# Antibody Fv variants against a phage tail assembly chaperone

The surface covered by the antibody was a largely helical face of the phage XkdN-like tail assembly chaperone protein (TAC). One stretch carried basic side chains, another carried acidic ones, and both contributed hydrophobic residues. All structures and binding outcomes here were computed, and none was measured.

Target sequence: MSKTEIIGQATPEQIQEWKGKNGGVIFKITVTDKEEKKHVCYLRKPRRKDISAASVAARVDQLKFNETLMRQCWLGGDPEIRTDDDLFLAASGQVADIVEVAEAELEKL

Starting Fv: VH: QITLKESGPTLVKPTQTLTLTCTFSGFSLATTVVTPSWIRQPPGKALEWLASIRRSDEKDYNPSLKSRLTVTKDTSKNQVVLTMTNMDPVDTATYYCARGVLMIITYWGQGTLVTVSS VL: DIQMTQSPSSLSTSVGDRVTITCRASQDIDRHLAWYQQKPGKAPKLLIYDADNLLSGVASRFSGSGSGTDFTFTISSLQPEDVATYFCQQMGTGPLTFGQGTKLEIK

Structure prediction before any mutation:
């Protein structure tokens, strides 16, 4: 059996509850630490106001964009993804992908 | 420190093609959730949006100018380039590089005045 | 395209006065409107987003209100450093469009 440990994984019941309350779509972010442990968290889809707040926060410190967005859209999972520098930076690409999906829907381009 | 710097010619003759480059510092275009935009302002007139390019490389253009505009991105140089063909004296304006998300513009470059005359 | 009509086009008033500038959108843009300040020879500076959210570091005498098509920008007590052109921008749908601006001067 692989020794892959998954920290922050929600139960199927919790995931279904989140989907029901958030229009059927939620996002799972998975990052792997240096010890090959997996850390996961779950975000709802960003709304316009979530992206606006994050964009303004980024004027001072670009890292504040992801910090603000993850805090605003957080459903559950391993909070170290927000607080540990290595995990936080490893998650950044997946946060960007989530925002791009939401942005395209909101701009109707 | 975040900076956006426009560079290119300040004088262009009618019918020529204008090429402007925006160089970004203090963040990476490759990894940052941001949409660069080009916006111009003719002397004494309203600002006019020209083009935007998303992190995904999707491009949006002002429909009234779309046939004359091309925007590209080079993430290895952290640059965005605007090309505008068939310049005319009415295109004389200050051209700004800007960045934002969801059409909120949170940072502007200093701008570069481009004069189109014979 | 959404047309933004701003009024007045210019305004001259005294230090300490209340200043009111309006923006009207040609169609409903919800609360998706930003206000900018532009001093002569400088790039625009964002003051307010989503109609009434004041940016951190912007003086509290600045405020915004409105939704739908009618929006208001207010300076509660004009200061000498507030001499600038102010303009709105709709941020609801493409293409981005801007108000014509209001040039604010002190008598």
């Amino acid at each position: 059996m692989s020794k892959t440990e998954i920290i922050g994984q929600a139960t199927p019941e919790q995931i279904q509850e989140w989907k029901g309350k958030n229009g059927g779509v939620i996002f799972k972010i998975t990052v792997t630490d240096k010890e090959e442990k997996k850390h996961v968290c779950y975000l709802r889809k960003p709304r316009r106001k979530d992206i606006s707040a994050a964009s303004v926060a980024a004027r001072v410190d670009q890292l504040k964009f992801n910090e603000t967005l993850m805090r605003q859209c957080w459903l559950g999972g391993d909070p170290e993804i927000r607080t540990d520098d290595d995990l936080f930076l490893a998650a950044s690409g997946q946060v960007a992908d989530i925002v791009e999906v939401a942005e395209a829907e909101l701009e109707k381009l | 420190q975040i900076t956006l710097k426009e560079s290119g010619p300040t004088l262009v003759k009618p019918t020529q093609t204008l090429t402007l480059t925006c160089t970004f510092s203090g963040f990476s275009l490759a990894t940052t959730v941001v949409t660069p935009s080009w916006i111009r302002q003719p002397p004494g007139k309203a600002l006019e949006w020209l083009a935007s390019i998303r992190r995904s490389d999707e491009k949006d253009y002002n429909p009234s100018l779309k046939s004359r505009l091309t925007v590209t991105k080079d993430t290895s140089k952290n640059q965005v380039v605007l090309t505008m063909t068939n310049m005319d004296p009415v295109d004389t304006a200050t051209y700004y590089c800007a960045r934002g998300v969801l059409m909120i513009i949170t940072y502007w470059g200093q701008g570069t005045l481009v004069t189109v005359s014979s | 395209d959404i047309q933004m009509t701003q009024s007045p086009s210019s305004l001259s008033t005294s230090v300490g006065d209340r200043v009111t500038i309006t923006c009207r959108a040609s169609q409903d843009i919800d609360r998706h409107l930003a206000w900018y300040q532009q001093k002569p020879g400088k790039a625009p500076k964002l003051l307010i987003y989503d109609a009434d959210n004041l940016l951190s570091g912007v003086a509290s005498r600045f405020s915004g209100s409105g939704s739908g098509t009618d929006f208001t920008f207010t300076i509660s007590s004009l200061q000498p450093e507030d001499v600038a052109t102010y303009f709105c921008q709709q941020m609801g749908t493409g293409p981005l469009t801007f108000g014509q601006g209001t040039k604010l001067e002190i008598k």

Numbering ran sequentially along each chain and followed no antibody scheme. Binder residues are marked heavy or light, and all others belong to the target. Each candidate was built on and compared with the baseline, the best design up to that point.

## Heavy CDR-H1 and CDR-H2, and light CDR-L1

The first candidate combined heavy R54K with light R31D. Heavy Arg54 in CDR-H2 had formed a salt bridge with Glu107, while light Arg31 in CDR-L1 had no stable contact. The variant was predicted to bind better and became the baseline. Heavy Lys54 kept the bridge, and light Asp31 and light Asp50 both paired with Lys49, although heavy Leu102 lost a backbone hydrogen bond to Glu103. Reversing a positive charge near Lys49 plausibly helped, but neither edit was tested alone.

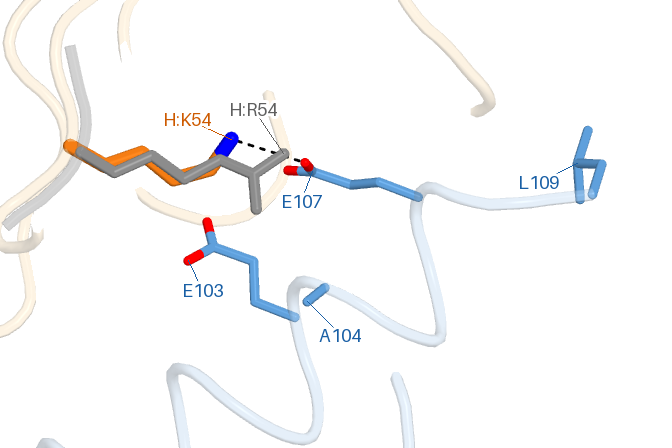
Heavy R54K, with the old side chain gray, the new one orange, and target Glu103, Ala104, Glu107 and Leu109 blue. The close-ups each come from a single predicted structure, whose polar contacts are dashed; some don't hold up in repeat predictions, and the text doesn't count them.

Heavy T32D changed a CDR-H1 threonine that had rested against Gln62. What followed was a large enhancement in predicted binding, and the edit was carried forward. The aspartate still lay against Gln62, while the light Asp50 bridge to Lys49 and a heavy Leu102 backbone hydrogen bond to Arg48 dropped out. The contacts did not explain the gain.

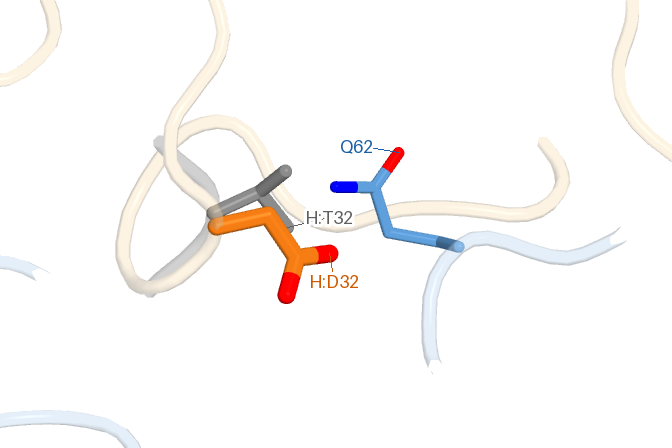
Heavy T32D beside target Gln62.

Heavy G26S added a small polar side chain where a CDR-H1 glycine had only grazed Gln62. The computed effect on binding was about neutral, and the baseline stood. Serine made the same marginal contact, suggesting that the position was too peripheral for so small a change to matter.

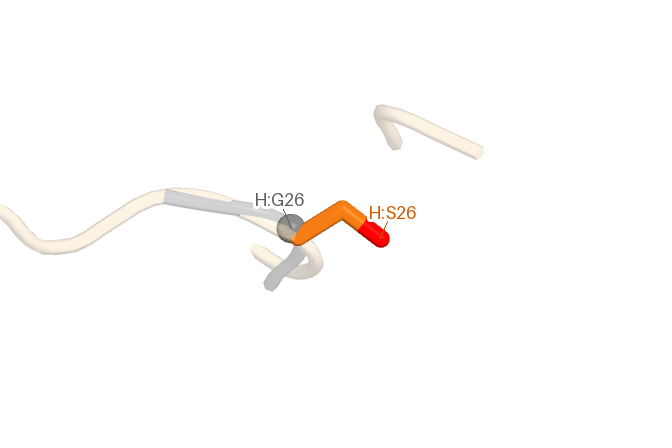
Heavy G26S, with no target residue near enough to be drawn.

Heavy K54Y put an aromatic ring in place of the lysine paired with Glu107. This candidate was predicted to associate less readily than the baseline and was dropped. Tyrosine lay against Glu103 and Glu107 and hydrogen-bonded to the latter, and heavy Glu58 no longer sat close to Glu107. These changes apparently could not replace the charge pairing that both arginine and lysine had supplied.

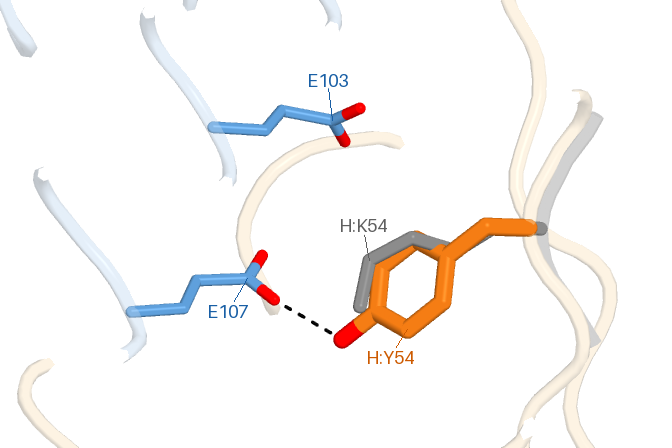
Heavy K54Y with target Glu103 and Glu107.

## Heavy CDR-H3 and the surrounding loops

Heavy V101Y was paired with light L55Y. Heavy Val101 in CDR-H3 had nestled among Ile51, Ser55 and Phe65, and light Leu55 in CDR-L2 had touched Val56 and Arg59. All told, the variant was modelled to bind far more weakly, and neither edit was kept.

Heavy Tyr101 retained Ile51 but traded Ser55 and Phe65 for Val99 and Glu103, hydrogen-bonding to the glutamate. Light Tyr55 kept the leucine's partners. Elsewhere, new polar links formed to Glu103 and Arg59, while heavy Leu102 and heavy Thr106 each lost some packing. The ring may have been too large for the valine's niche, though the light edit could have shared the blame.

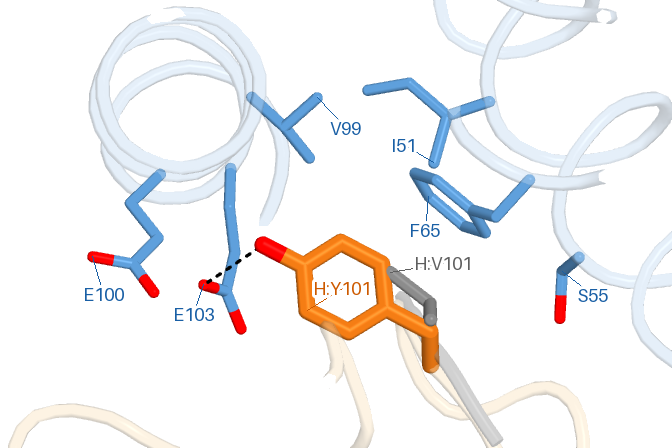
Heavy V101Y among target Ile51, Ser55, Phe65, Val99, Glu100 and Glu103.

Heavy V33P and heavy V101A replaced two valines together. Heavy Val33 in CDR-H1 had contacted Phe65, Ala96 and Val99, and heavy Val101 had contacted Ile51, Ser55 and Phe65. The binder ended up worse in predicted binding, so both valines stayed. Proline kept the same neighbors, whereas alanine lost the packing and made only a backbone hydrogen bond to Ser55. An underfilled hydrophobic site was a likely cause, but proline could also have constrained its loop unfavorably.

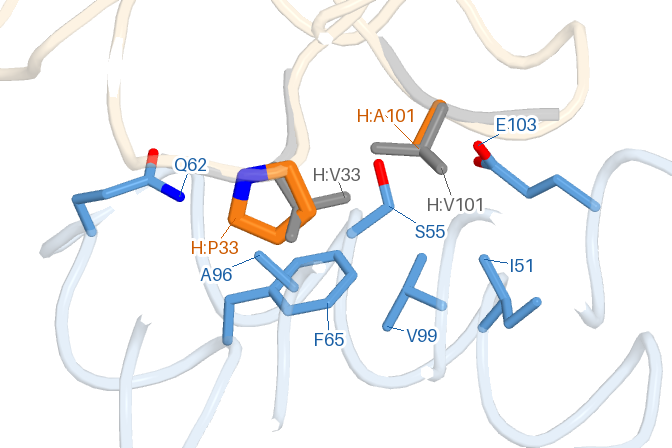
Heavy V33P and heavy V101A with target Ile51, Ser55, Gln62, Phe65, Ala96, Val99 and Glu103.

Light G94Y replaced a CDR-L3 glycine that had made no lasting contact. The variant was a keeper, expected to bind better, and became the baseline. Tyrosine settled against Glu107, which heavy Leu102 ceased to touch. The ring probably helped by covering surface that glycine could not reach.

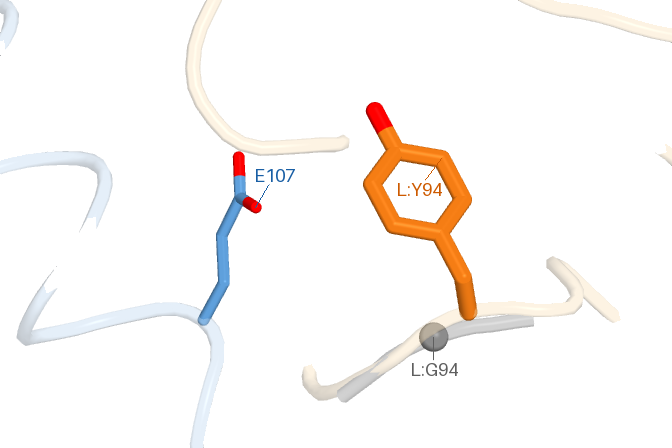
Light G94Y beside target Glu107.

## Along the helix from Arg48 to Arg59

Heavy T106F changed a CDR-H3 threonine that had lain against Ser55, Val56 and Arg59, with a backbone hydrogen bond to Arg59. The predicted result was impaired binding, and the edit was set aside. Phenylalanine still touched Ser55 and Arg59 but lost the hydrogen bond, and both it and light Leu55 lost Val56. Heavy Val33 gained a backbone hydrogen bond to Gln62. The larger side chain probably disturbed the close fit against the helix.

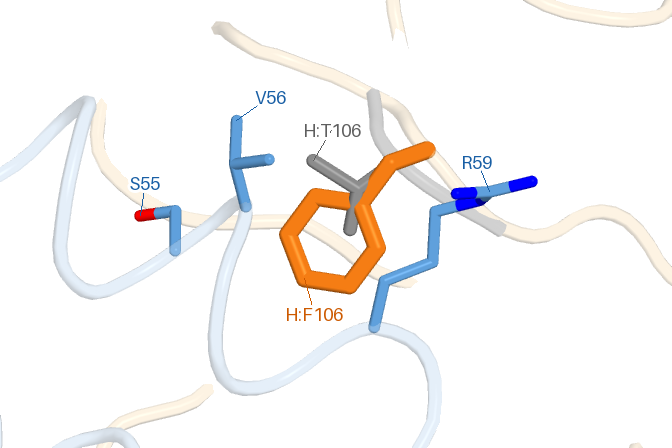
Heavy T106F with target Ser55, Val56 and Arg59.

Light D50N and light L55Y both altered CDR-L2. In this baseline, light Asp50 had formed a salt bridge with Lys49 and a hydrogen bond with Ser52, and light Leu55 had contacted Val56 and Arg59. The modelled effect on binding was negative, and both edits were discarded.

Asparagine kept the hydrogen bond without the bridge, and tyrosine kept the leucine's contacts. Heavy Tyr107 newly engaged Arg59, but heavy Arg99 lost its hydrogen bond to the Ala58 backbone, and heavy Thr106 came away from Ser55 and Val56. Either the missing charge or crowding by the ring could have been responsible.

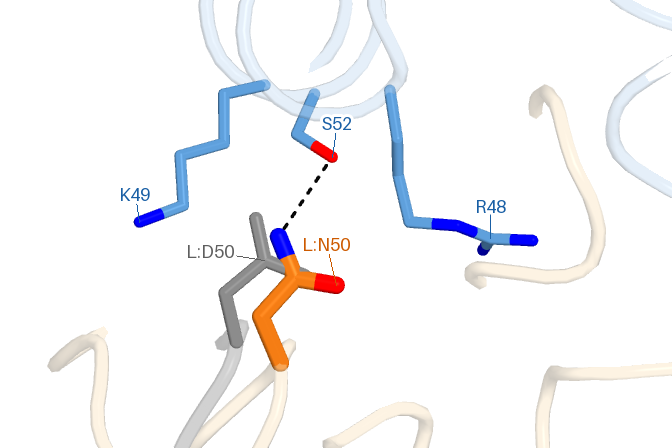
Light D50N with target Arg48, Lys49 and Ser52.

Light M91W enlarged a CDR-L3 residue whose backbone had hydrogen-bonded to Arg48. The candidate was computed to associate less readily than the baseline and was not retained. Tryptophan pressed against Arg48 and Ser52 without that bond, while heavy Ile104 lost Ser52 and light Thr93 lost Leu109. The indole appeared to make its contacts at its neighbors' expense.

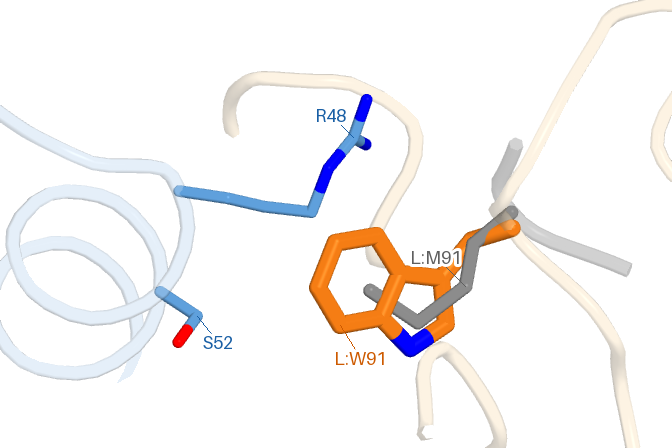
Light M91W beside target Arg48 and Ser52.

Heavy T106L returned to the threonine that touched Ser55, Val56 and Arg59. Overall, the variant was predicted to bind more weakly, and threonine stayed. Leucine held Ser55 and Val56, and heavy Ile2 reached Val60, but both the packing and the backbone bond to Arg59 disappeared. Leucine and phenylalanine had each lost that bond, suggesting that it depended on a compact side chain here.

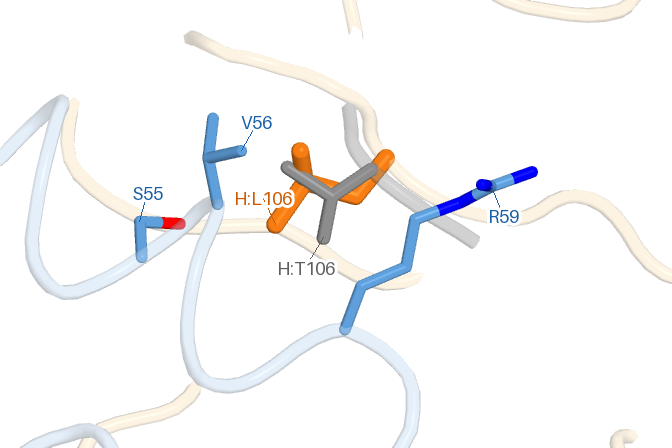
Heavy T106L with target Ser55, Val56 and Arg59.

Light S56D introduced a charge at a CDR-L2 serine with no consistent target partner. In the prediction, the binder ended up binding about as well as before, and the baseline was unchanged. Aspartate found no partner either, so its charge probably lay too far out to contribute.

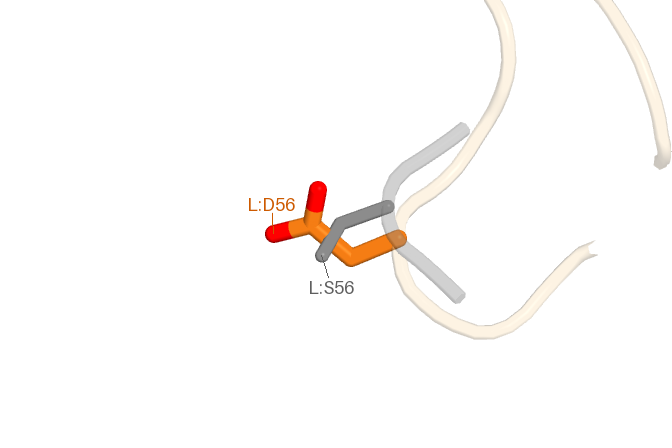
Light S56D, with no target residue within drawing distance.

Light H32Q replaced a CDR-L1 histidine that had both leaned on Arg48 and hydrogen-bonded to it. The prediction showed no clear gain or loss, so histidine remained. Glutamine preserved the packing without the hydrogen bond, and light Thr93 lost Leu109. Neither lost contact seemed essential.

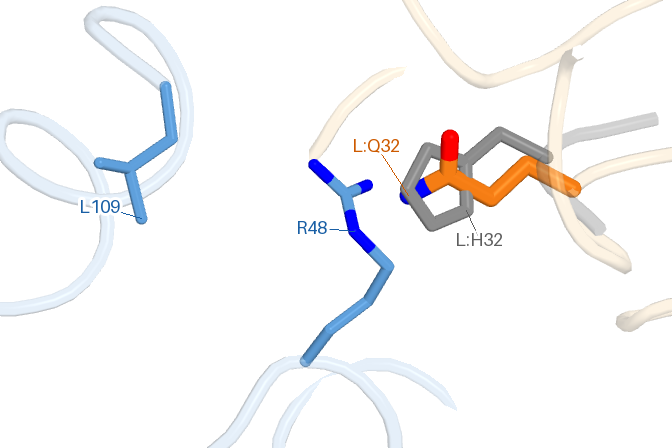
Light H32Q with target Arg48 and Leu109.

Heavy V101T changed the valine that touched Ile51, Ser55 and Phe65 and, in this baseline, made a backbone hydrogen bond to Ser55. Essentially no net effect on computed binding followed, and valine was retained. Threonine kept all but the Ser55 packing, and heavy Ile2 picked up Val60. Because threonine resembles valine in size and branching, while alanine and tyrosine do not, shape may have mattered more here than strict hydrophobicity.

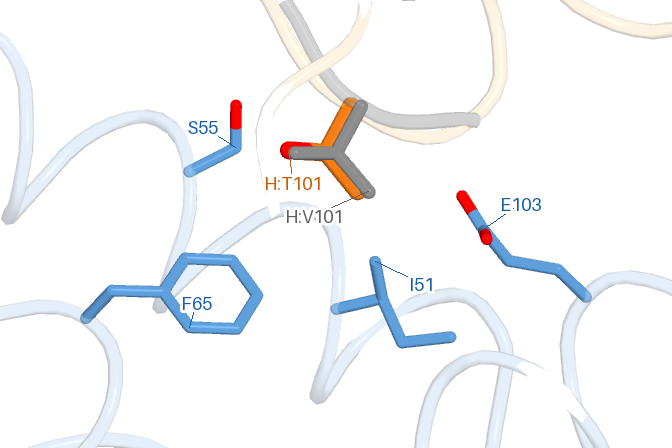
Heavy V101T among target Ile51, Ser55, Phe65 and Glu103.

Heavy I104L swapped a CDR-H3 isoleucine resting on Ser52 for its isomer. The predicted effect on binding was positive, and the edit was kept. Leucine also rested on Ser52, so the contacts offered no explanation, although the shifted branch may have fitted more comfortably.

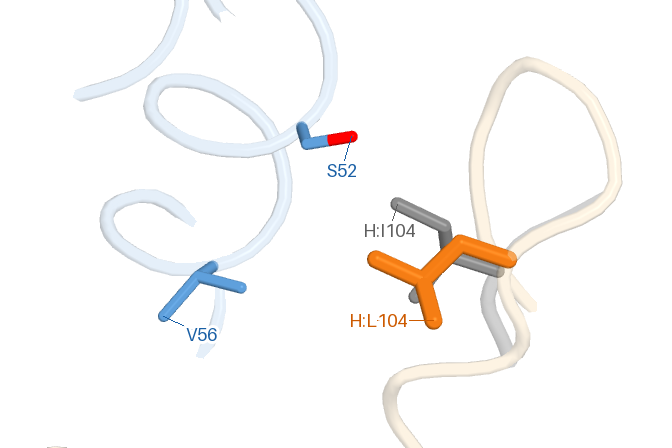
Heavy I104L beside target Ser52 and Val56.

## The interface as a whole

The best design carried heavy T32D, R54K and I104L with light R31D and G94Y. It was predicted to bind far better than the start, and its interface was modelled with confidence.

Final Fv: VH: QITLKESGPTLVKPTQTLTLTCTFSGFSLATDVVTPSWIRQPPGKALEWLASIKRSDEKDYNPSLKSRLTVTKDTSKNQVVLTMTNMDPVDTATYYCARGVLMLITYWGQGTLVTVSS VL: DIQMTQSPSSLSTSVGDRVTITCRASQDIDDHLAWYQQKPGKAPKLLIYDADNLLSGVASRFSGSGSGTDFTFTISSLQPEDVATYFCQQMGTYPLTFGQGTKLEIK

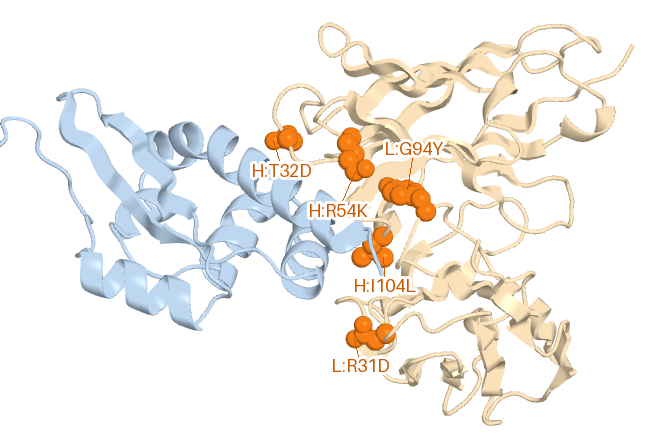
The whole final complex, with the target pale blue, the binder pale orange, and side chains that differ from the start as orange spheres.

The predictions favored complementary charges: heavy Lys54 facing Glu107 and, on the evidence of paired edits, light Asp31 and Asp50 near Lys49. Single edits supported aspartate at heavy 32 most strongly, along with leucine at heavy 104 and tyrosine at light 94. Compact, branched side chains suited the center, with valine or threonine at heavy 101 and threonine at heavy 106. Heavy Val33 covered the hydrophobic patch around Phe65. Heavy Arg55 paired with Asp97 and Glu100, and heavy Arg99 bonded to Ala58 and Gln62, though neither arginine was varied.

The predictions disfavored trading the charge at heavy 54 for tyrosine and adding bulk at heavy 106 or light 91, where backbone hydrogen bonds to target arginines were lost. Large size changes at heavy 101, proline at heavy 33 and tyrosine at light 55 also looked unfavorable, with less certainty because each was tried only alongside another edit.